Tuning an antibody Fv against a Tobe domain protein

The chemical problem at this site is a mixed surface. The target, a Tobe domain protein from Bacteroidota (the sequence may be just one domain of it), presents valines and threonines on its strands, with acidic and basic side chains close by. A binder has to cover the nonpolar parts without burying a charge that has no partner. Every structure and binding outcome here is a computational prediction, not an assay result.

Target sequence: MNILTGKITAIEVSGSLSLVTAVAEDVVLKSIVIETPETASYLQEGRPVKLLFKETEVIIGVGNLSNISLQNRIAGTVSSIEKGSLISRLVINTRLGEIVSVITTRAVEQLNIDINAEVKAMIKTNEMMLSE

Starting Fv: VH: EVQLQESGPSLVKPSQTLSLTCSVTGDSKSILFVSWIRKFPGNKLEYMGYILYNGHTGYHPSLKSRISITRDTSKNQHYLQLSSVTTEDTATYYCANAFPRYWGEGTLVTVSA VL: DIVLTQSPATLSVTPGDSVSLSCRASQSVKDYLHWYQQKSHESPRLLIKYASQSVSGIPSRFSGSGSGTDFTLSINSVETEDFGMYFCQQLYSALETFGGGTKLEIK

Folding the sequences together gives this model.
Amino acid sequence: MNILTGKITAIEVSGSLSLVTAVAEDVVLKSIVIETPETASYLQEGRPVKLLFKETEVIIGVGNLSNISLQNRIAGTVSSIEKGSLISRLVINTRLGEIVSVITTRAVEQLNIDINAEVKAMIKTNEMMLSE
Amino acid sequence: EVQLQESGPSLVKPSQTLSLTCSVTGDSKSILFVSWIRKFPGNKLEYMGYILYNGHTGYHPSLKSRISITRDTSKNQHYLQLSSVTTEDTATYYCANAFPRYWGEGTLVTVSA
Amino acid sequence: DIVLTQSPATLSVTPGDSVSLSCRASQSVKDYLHWYQQKSHESPRLLIKYASQSVSGIPSRFSGSGSGTDFTLSINSVETEDFGMYFCQQLYSALETFGGGTKLEIK
């Protein structure tokens, strides 16, 4: 489980859903939650929040990423790769700390990802969870 | 790399408005959040308030009636205004980045007649 | 306001000693607490974030512990460059506050 810490900067409510925007260092991150400021008291601008996402939900991008709908994008460099026959575990150094991604070994090879590769760690807004 | 630098007058008379500028150089687009913090004589730190990348502000309740934090994105500058100052507002004033990893050098402001 | 009380106000030590600085909050701040160092004529420097997380470029002799209301900054084998002021800061509420500081000085 990856855990980052940020400050809530905006909340857009629609029914029982909220699109929560938070800032972590120099990155704007977004999460959709089934909570509102009325049902969860921690959902307030200026409040700190934990942002949680699974290692298997971290998508690795290289090169031009302008035609992809993913909103959460964290720049970093690959510091380690543990290659298995099917699955590889990548550690990405970012300004937010280390982020772990688990992707297929074929994807690592097809993208030519090596140690020190510059990448974007990307997470869907609905795969980003919040905790106080 | 990001640098923050405070500027403004070092001496302000009581009842006037203290106005300071925070100039951001280097990778200014990575600045999503600027805070103003002051250090009183005797080494006490006070968090004054902030301005976010979206223009939203938050102010210390004790200062809310006298403080204004604004910005000019075209100049990469952020501004602090503190009205109706007294000698108790004498302090070193800092601007800082979010979760403040980067602090400005600070500027001493003396409020004296 | 959440009040942060730091103790002791002054701590006199010899280089090579190991020390602990206390920060106590008037109500729980969970792990939303930072530690800073400020030397004479310098801006504050972030040492520990979120109670216990390391900061890049900070010597490993600095460590943080605690949660809720009681927090500790530990310095293992104090070096001469470590003398100065140390502050805690809570980020739990939108109204962030600082502790009064601990002065670390040479005995």
């Amino acid at each position: 489980m990856n855990i980052l810490t940020g400050k809530i900067t905006a909340i857009e409510v629609s029914g029982s859903l909220s699109l929560v925007t938070a800032v972590a260092e120099d990155v704007v991150l977004k999460s959709i939650v089934i909570e509102t400021p009325e049902t969860a008291s921690y959902l307030q601008e200026g409040r700190p929040v934990k942002l949680l996402f699974k290692e298997t939900e971290v998508i690795i991008g290289v090169g031009n990423l302008s035609n992809i709908s993913l909103q959460n994008r964290i720049a970093g460099t690959v510091s380690s790769i543990e290659k298995g026959s099917l699955i590889s575990r990548l550690v990405i150094n970012t300004r937010l700390g280390e982020i772990v991604s688990v992707i297929t070994t074929r994807a690592v090879e097809q993208l030519n990802i090596d140690i020190n590769a510059e990448v974007k760690a990307m997470i869907k807004t609905n795969e980003m969870m919040l905790s106080e | 790399e990001v640098q923050l630098q405070e500027s403004g007058p070092s001496l302000v008379k009581p009842s006037q408005t203290l106005s300071l500028t925070c100039s951001v150089t280097g990778d200014s687009k990575s600045i999503l959040f600027v805070s103003w913090i002051r250090k009183f004589p005797g080494n006490k730190l006070e968090y004054m308030g902030y301005i976010l990348y979206n223009g939203h502000t938050g102010y210390h309740p004790s200062l809310k009636s006298r403080i204004s934090i604004t910005r000019d994105t075209s100049k990469n500058q952020h501004y602090l205004q503190l009205s109706s100052v007294t000698t108790e507002d004498t302090a070193t004033y800092y601007c800082a980045n979010a979760f403040p990893r980067y602090w400005g050098e600070g500027t001493l402001v003396t409020v004296s007649a | 306001d959440i009040v942060l009380t730091q103790s002791p106000a002054t701590l006199s030590v010899t280089p090579g000693d190991s020390v602990s600085l206390s920060c106590r909050a008037s109500q729980s701040v969970k792990d939303y607490l930072h530690w800073y160092q400020q030397k004479s004529h310098e801006s504050p420097r972030l040492l520990i974030k979120y109670a216990s997380q390391s900061v890049s470029g900070i010597p490993s002799r600095f460590s943080g512990s605690g949660s809720g209301t009681d927090f500790t900054l530990s310095i293992n084998s104090v070096e001469t460059e470590d003398f100065g002021m140390y502050f805690c800061q809570q980020l739990y509420s939108a109204l962030e506050t600082f502790g009064g500081g601990t002065k670390l000085e040479i005995k």

Numbering runs sequentially along each chain, not by an antibody scheme. Binder residues are labelled heavy or light. Each round mutates the incumbent, the best design so far, and is compared with it.

Round 1. As a result of heavy F33I/light L91D, predicted affinity increases. Heavy Phe33 in CDR-H1 lies against target Lys7, and isoleucine keeps that contact while adding target Val23, so a branched aliphatic chain may fit this spot better than a flat ring. Light position 91 in CDR-L3 only grazes target Pro48, before and after. Elsewhere, heavy Leu52 meets target Glu45 and light Ala94 meets target Gly46. Neither mutation can take the credit alone, and both carry forward.

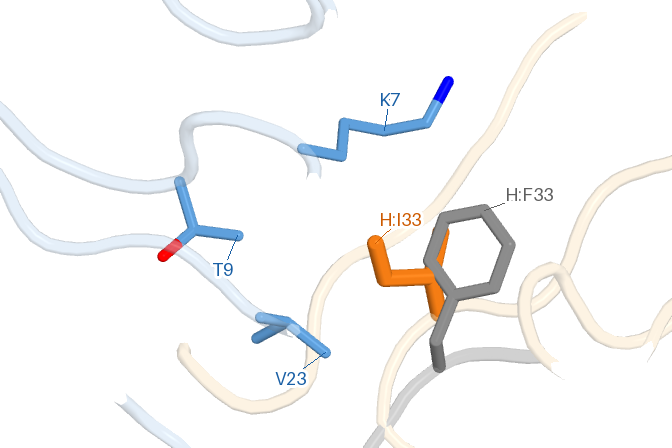
Heavy F33I beside target Lys7, Thr9 and Val23, with the old side chain gray, the new one orange and target residues blue, as in all the close-ups. In every panel, a dashed line is a polar contact in that particular model; the text counts only contacts that most of the models share.

Round 2. Light Y32F/D91N is likely, relative to the incumbent, to be severely detrimental to binding. Light Tyr32 in CDR-L1 sits among target Thr5, Pro48, Lys50 and Glu132, while light Asp91 has little contact. The variant has no reliable placement on the target, so there are no new contacts to read. Losing a hydroxyl in polar surroundings could matter, as could neutralizing the aspartate. The incumbent stays.

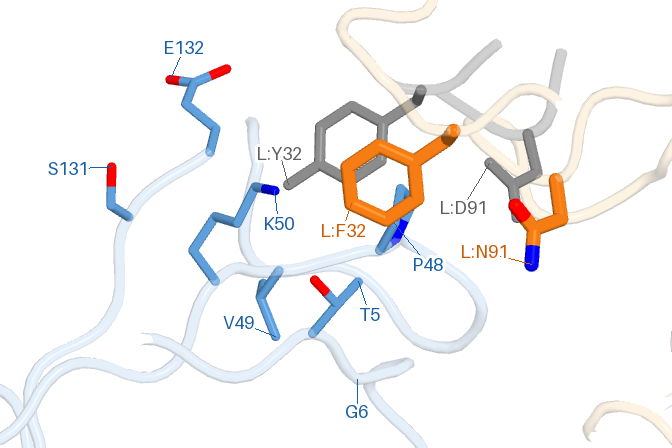
Light Y32F/D91N with nearby target residues, including Thr5, Pro48, Lys50 and Glu132.

Round 3. Basically, heavy S30R/light A94P pushes predicted binding upward. Heavy Ser30 in CDR-H1 simply touches target Asp26. Arginine makes a salt bridge there, although it also comes up against the like charge of target Arg95. In CDR-L3, proline extends the contact of light position 94 from target Gly46 to Gln44 and Arg47, and its ring may steady the loop. Light Tyr92 gains a hydrogen bond to target Arg47, while heavy Ile33 loses target Val23. Either mutation could be helping, and both are kept.

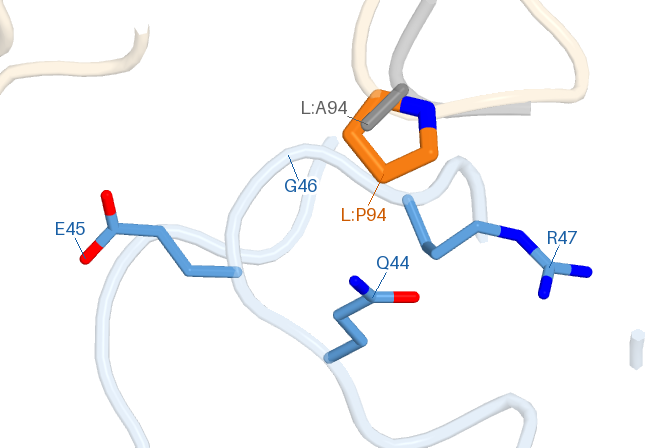
Light A94P beside target Gln44, Glu45, Gly46 and Arg47.

Round 4. Bottom line on heavy K29S/R30T/H56K: poorer predicted binding. Heavy position 29 has no persistent target contact either way. Heavy Thr30 still touches target Asp26 but cannot make the salt bridge. In CDR-H2, heavy Lys56 replaces histidine's hydrogen bond to target Glu45 with a salt bridge. Heavy Tyr50 and Leu52 lose their hold on that glutamate, and heavy Ile33 regains target Val23. The missing arginine is a plausible cost, though it isn't isolated. Nothing carries forward.

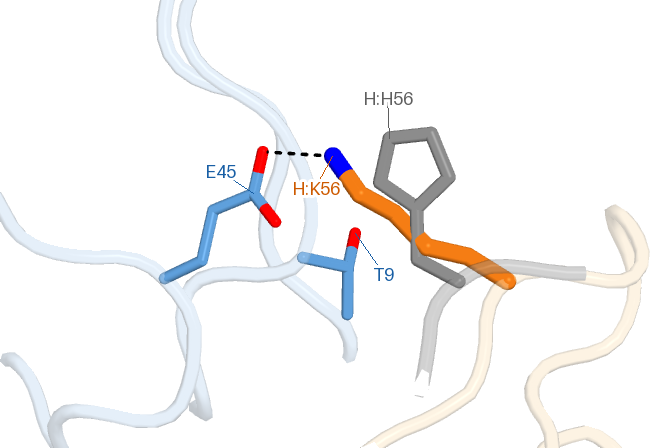
Heavy H56K beside target Thr9 and Glu45.

Round 5. As a result of heavy R30Y/L32T with light Y32S, predicted affinity decreases sharply. No dependable bound arrangement emerges, so only the old contacts offer clues. Heavy Arg30 pairs with target Asp26, heavy Leu32 covers target Val23 and Asp26, and light Tyr32 rests on target Pro48 and Lys50. Removing a charge and shrinking two contact side chains probably weakens both chains' grip at once. The incumbent stands.

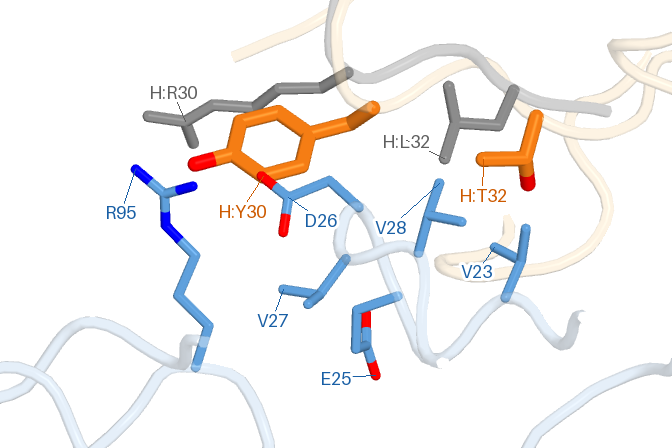
Heavy L32T and R30Y, overlaid on the earlier design's pose, near target Val23, Asp26 and Arg95.

Round 6. Heavy R30N/Y50K with light Y50H is likely to be far worse for binding than the incumbent. The mutations replace the arginine paired with target Asp26, the CDR-H2 tyrosine that hydrogen-bonds to target Glu45, and the CDR-L2 tyrosine against target Thr5. Again the model cannot settle on a complex. Asparagine cannot supply the ion pair, but either tyrosine could matter as much. All three are discarded.

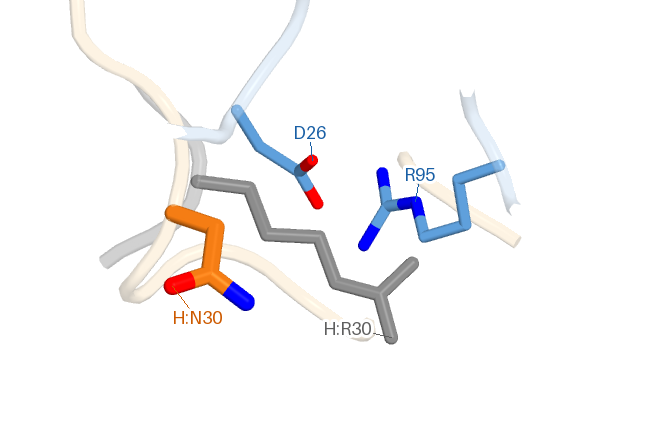
Heavy R30N beside target Asp26 and Arg95.

Round 7. Basically, heavy L52F pushes predicted binding a long way upward. Leucine at this CDR-H2 position touches target Thr9 and Glu45, and phenylalanine keeps only Thr9. Heavy Ile33 recovers target Val23, but hydrogen bonds are lost from heavy Tyr50 to target Glu45 and from heavy Tyr53 to target Thr9. These contacts don't explain so large a gain, though a broad, rigid ring may cover the strand more snugly. As the only mutation, heavy L52F earns the credit and joins the incumbent.

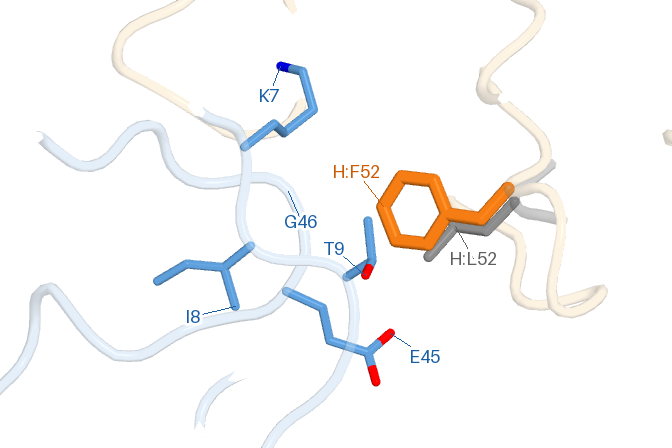
Heavy L52F with target Lys7, Ile8, Thr9, Glu45 and Gly46.

Round 8. Bottom line on light K49N/Y50F/Y92R: weaker modelled binding. Light position 49, in the framework, loses a marginal contact with target Glu25, and light Phe50 meets target Thr5 just as tyrosine does. Light Tyr92 brushes target Arg47, Pro48 and Glu132. Arginine there bridges to Glu132 but sits close to the positive Arg47. That repulsion may contribute to a loss that comes despite other gains, including a salt bridge from light Glu96 to target Lys7. The incumbent is retained.

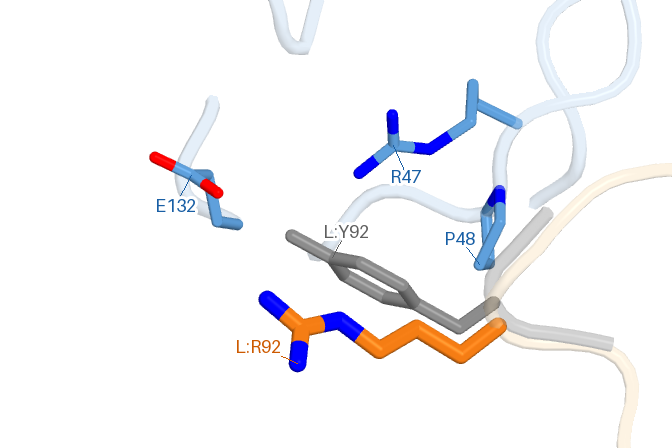
Light Y92R among target Arg47, Pro48 and Glu132.

Round 9. As a result of heavy H56K, predicted affinity holds about level. Histidine hydrogen-bonds to target Glu45, and lysine forms a salt bridge with it. An ion pair has to pay for displacing water, which may make this an even trade. The result also suggests that the other mutations contribute to the loss in round 4. Heavy His56 stays.

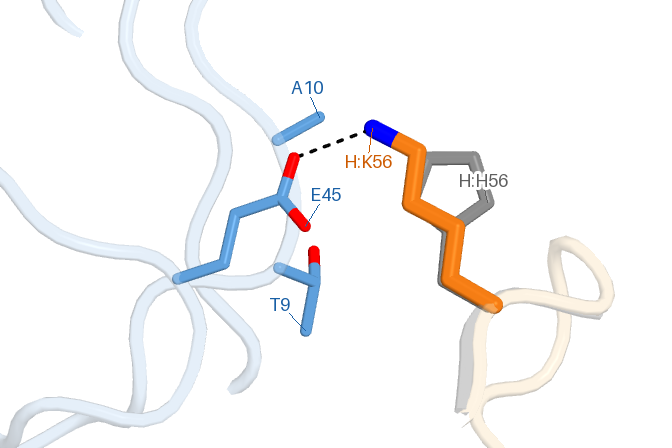
Heavy H56K with target Thr9, Ala10 and Glu45.

Round 10. Light K30R is likely to be roughly neutral for binding. Light Lys30 in CDR-L1 forms a salt bridge with target Glu132, whereas arginine lies against the same residue and hydrogen-bonds to its backbone. Either long, basic side chain seems to serve, and the lysine remains.

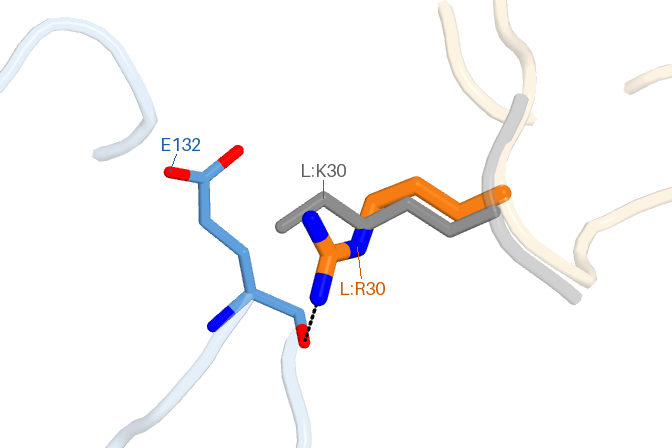
Light K30R beside target Glu132.

Round 11. Basically, heavy R30G/F52L with light P94G pushes predicted binding steeply downward. The variant has no trustworthy docked structure. It gives up the arginine at target Asp26, the ring over target Thr9, and the proline against target Gln44, Gly46 and Arg47. Undoing round 7 is probably costly already, and two glycines may also loosen the loops. The incumbent is unchanged.

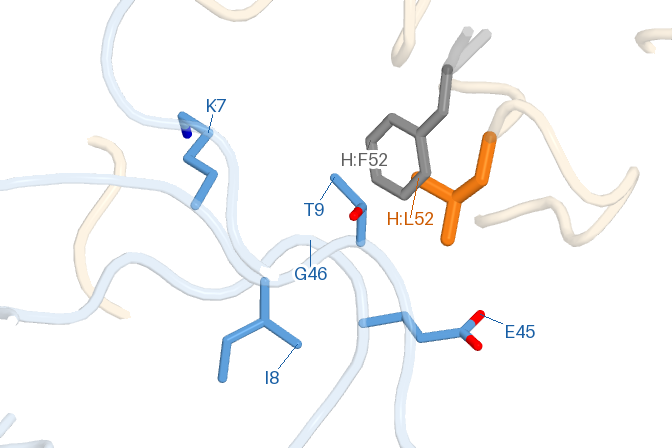
Heavy F52L near target Lys7, Thr9 and Glu45.

Round 12. Bottom line on heavy L32Y: much poorer predicted binding. Tyrosine keeps leucine's contacts with target Val23 and Asp26, adds Val28, and hydrogen-bonds to the Asp26 backbone. The only contact lost is between neighboring heavy Ile33 and target Val23. The bulky ring may be disturbing the fit of CDR-H1, although the contacts alone don't account for such a drop. Touching more of the target is no guarantee of improvement, and leucine stays.

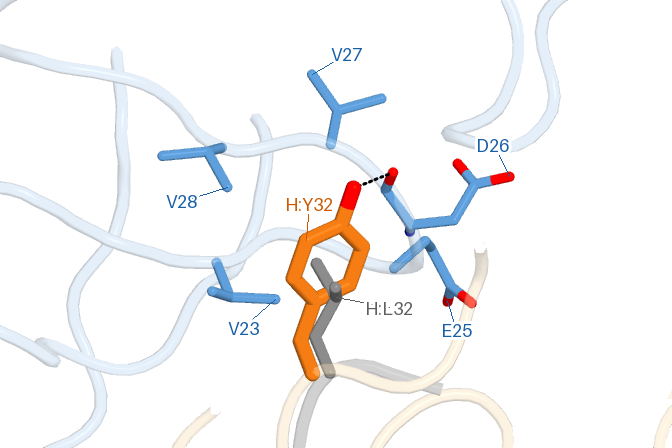
Heavy L32Y near target Val23, Asp26 and Val28.

Round 13. As a result of heavy H56K/A98G with light L95I, predicted affinity increases. Heavy Lys56 again trades a hydrogen bond for a salt bridge to target Glu45. Heavy position 98 in CDR-H3 and light position 95 in CDR-L3 make no lasting target contact before or after. Elsewhere, heavy Leu32 adds target Val27 and light Glu96 pairs with target Lys7, while heavy Phe99 leaves target Glu25. Since heavy H56K alone is neutral on this same incumbent, the gain probably involves one or both of the other mutations, perhaps through loop shape. All three carry forward.

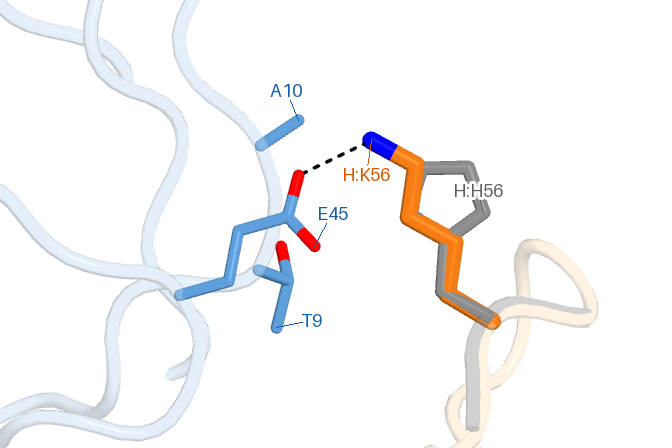
Heavy H56K near target Thr9, Ala10 and Glu45.

Round 14. Heavy L32P/F52N with light D91L is likely to be detrimental to binding. Heavy Pro32 keeps target Val23 and Asp26 but misses Val27. Heavy Phe52 now spans target Lys7 and Thr9, and asparagine reaches only Thr9. Light position 91 still just skims target Pro48. Heavy Tyr50 moves onto target Lys7 as heavy Ile33 leaves it, and heavy Tyr53 regains its hydrogen bond to target Thr9. Thinner nonpolar cover over the strands is a reasonable guess at the cause. None of the three is kept.

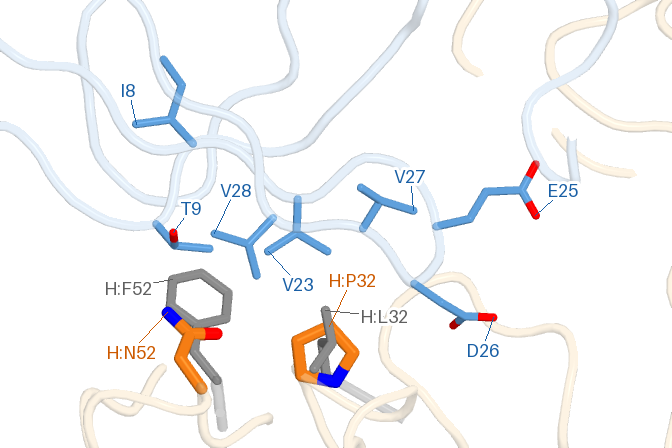
Heavy L32P and F52N with target residues including Thr9, Val23, Asp26 and Val27.

Round 15. Basically, heavy I33L/F52Y/P100R pushes modelled binding downward. Heavy Leu33 retains target Lys7 and Val23, while heavy Tyr52 keeps target Thr9 but loses Lys7. In CDR-H3, heavy Pro100 rests against target Glu25, and arginine instead ends up near the like charge of target Lys7. Heavy Lys56, Gly98 and Phe99 gain contacts, evidently without compensating. Repulsion or the added hydroxyl could be responsible, and the incumbent stays.

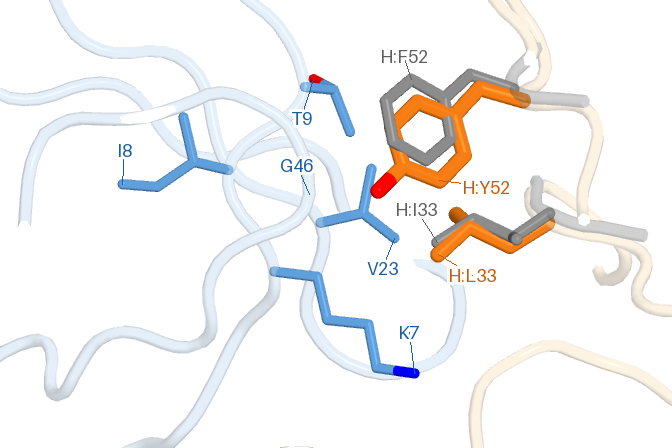
Heavy F52Y and I33L near target Lys7, Thr9 and Val23.

Round 16. Bottom line on light K30R/D31E: predicted binding essentially unaffected. Light Arg30 again swaps the salt bridge with target Glu132 for a backbone hydrogen bond, this time also approaching positive target Lys50. Light Glu31 preserves aspartate's salt bridge to Lys50, while light Tyr32 loses contact with that lysine. Keeping both charges seems to be enough here, and the pair is not adopted.

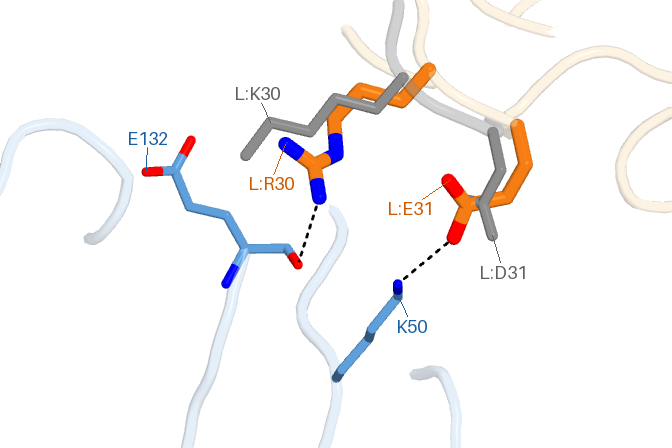
Light K30R/D31E beside target Lys50 and Glu132.

The best design overall comes from round 13 and carries heavy S30R/F33I/L52F/H56K/A98G and light L91D/A94P/L95I. It is predicted to bind far better than the starting Fv, with a confidently modelled interface.

Final Fv: VH: EVQLQESGPSLVKPSQTLSLTCSVTGDSKRILIVSWIRKFPGNKLEYMGYIFYNGKTGYHPSLKSRISITRDTSKNQHYLQLSSVTTEDTATYYCANGFPRYWGEGTLVTVSA VL: DIVLTQSPATLSVTPGDSVSLSCRASQSVKDYLHWYQQKSHESPRLLIKYASQSVSGIPSRFSGSGSGTDFTLSINSVETEDFGMYFCQQDYSPIETFGGGTKLEIK

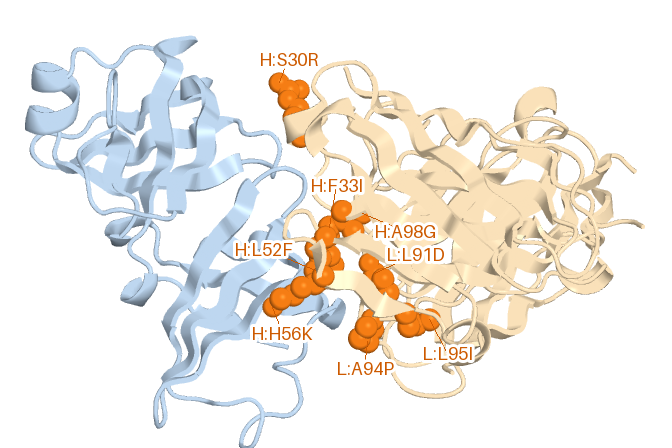
The whole final complex, with the target pale blue, the binder pale orange and side chains that differ from the start as orange spheres.

So what does this target want? The predictions favor well-fitted nonpolar cover over target Lys7, Thr9 and Val23. The firmest evidence is for phenylalanine over leucine at heavy 52, and leucine over tyrosine at heavy 32. Heavy Ile33 and Tyr53 complete that patch, with heavy Asn54 hydrogen-bonding to the target Thr9 backbone. Light Tyr32, Tyr50, Tyr92 and Pro94 cover target Thr5 and the stretch from Gly46 to Lys50, though their separate contributions are untested.

Around that core, the predictions favor complementary polar partners: heavy Arg30 for target Asp26, lysine or histidine at heavy 56 for target Glu45, lysine or arginine at light 30 for target Glu132, either acid at light 31 for target Lys50, and light Glu96 for target Lys7.

They disfavor tyrosine's bulk at heavy 32. On the weaker evidence of combined mutations, they also argue against replacing heavy Arg30, heavy Phe52 or light Tyr32, and against placing arginine at light 92 or heavy 100, next to the target's own positive charges.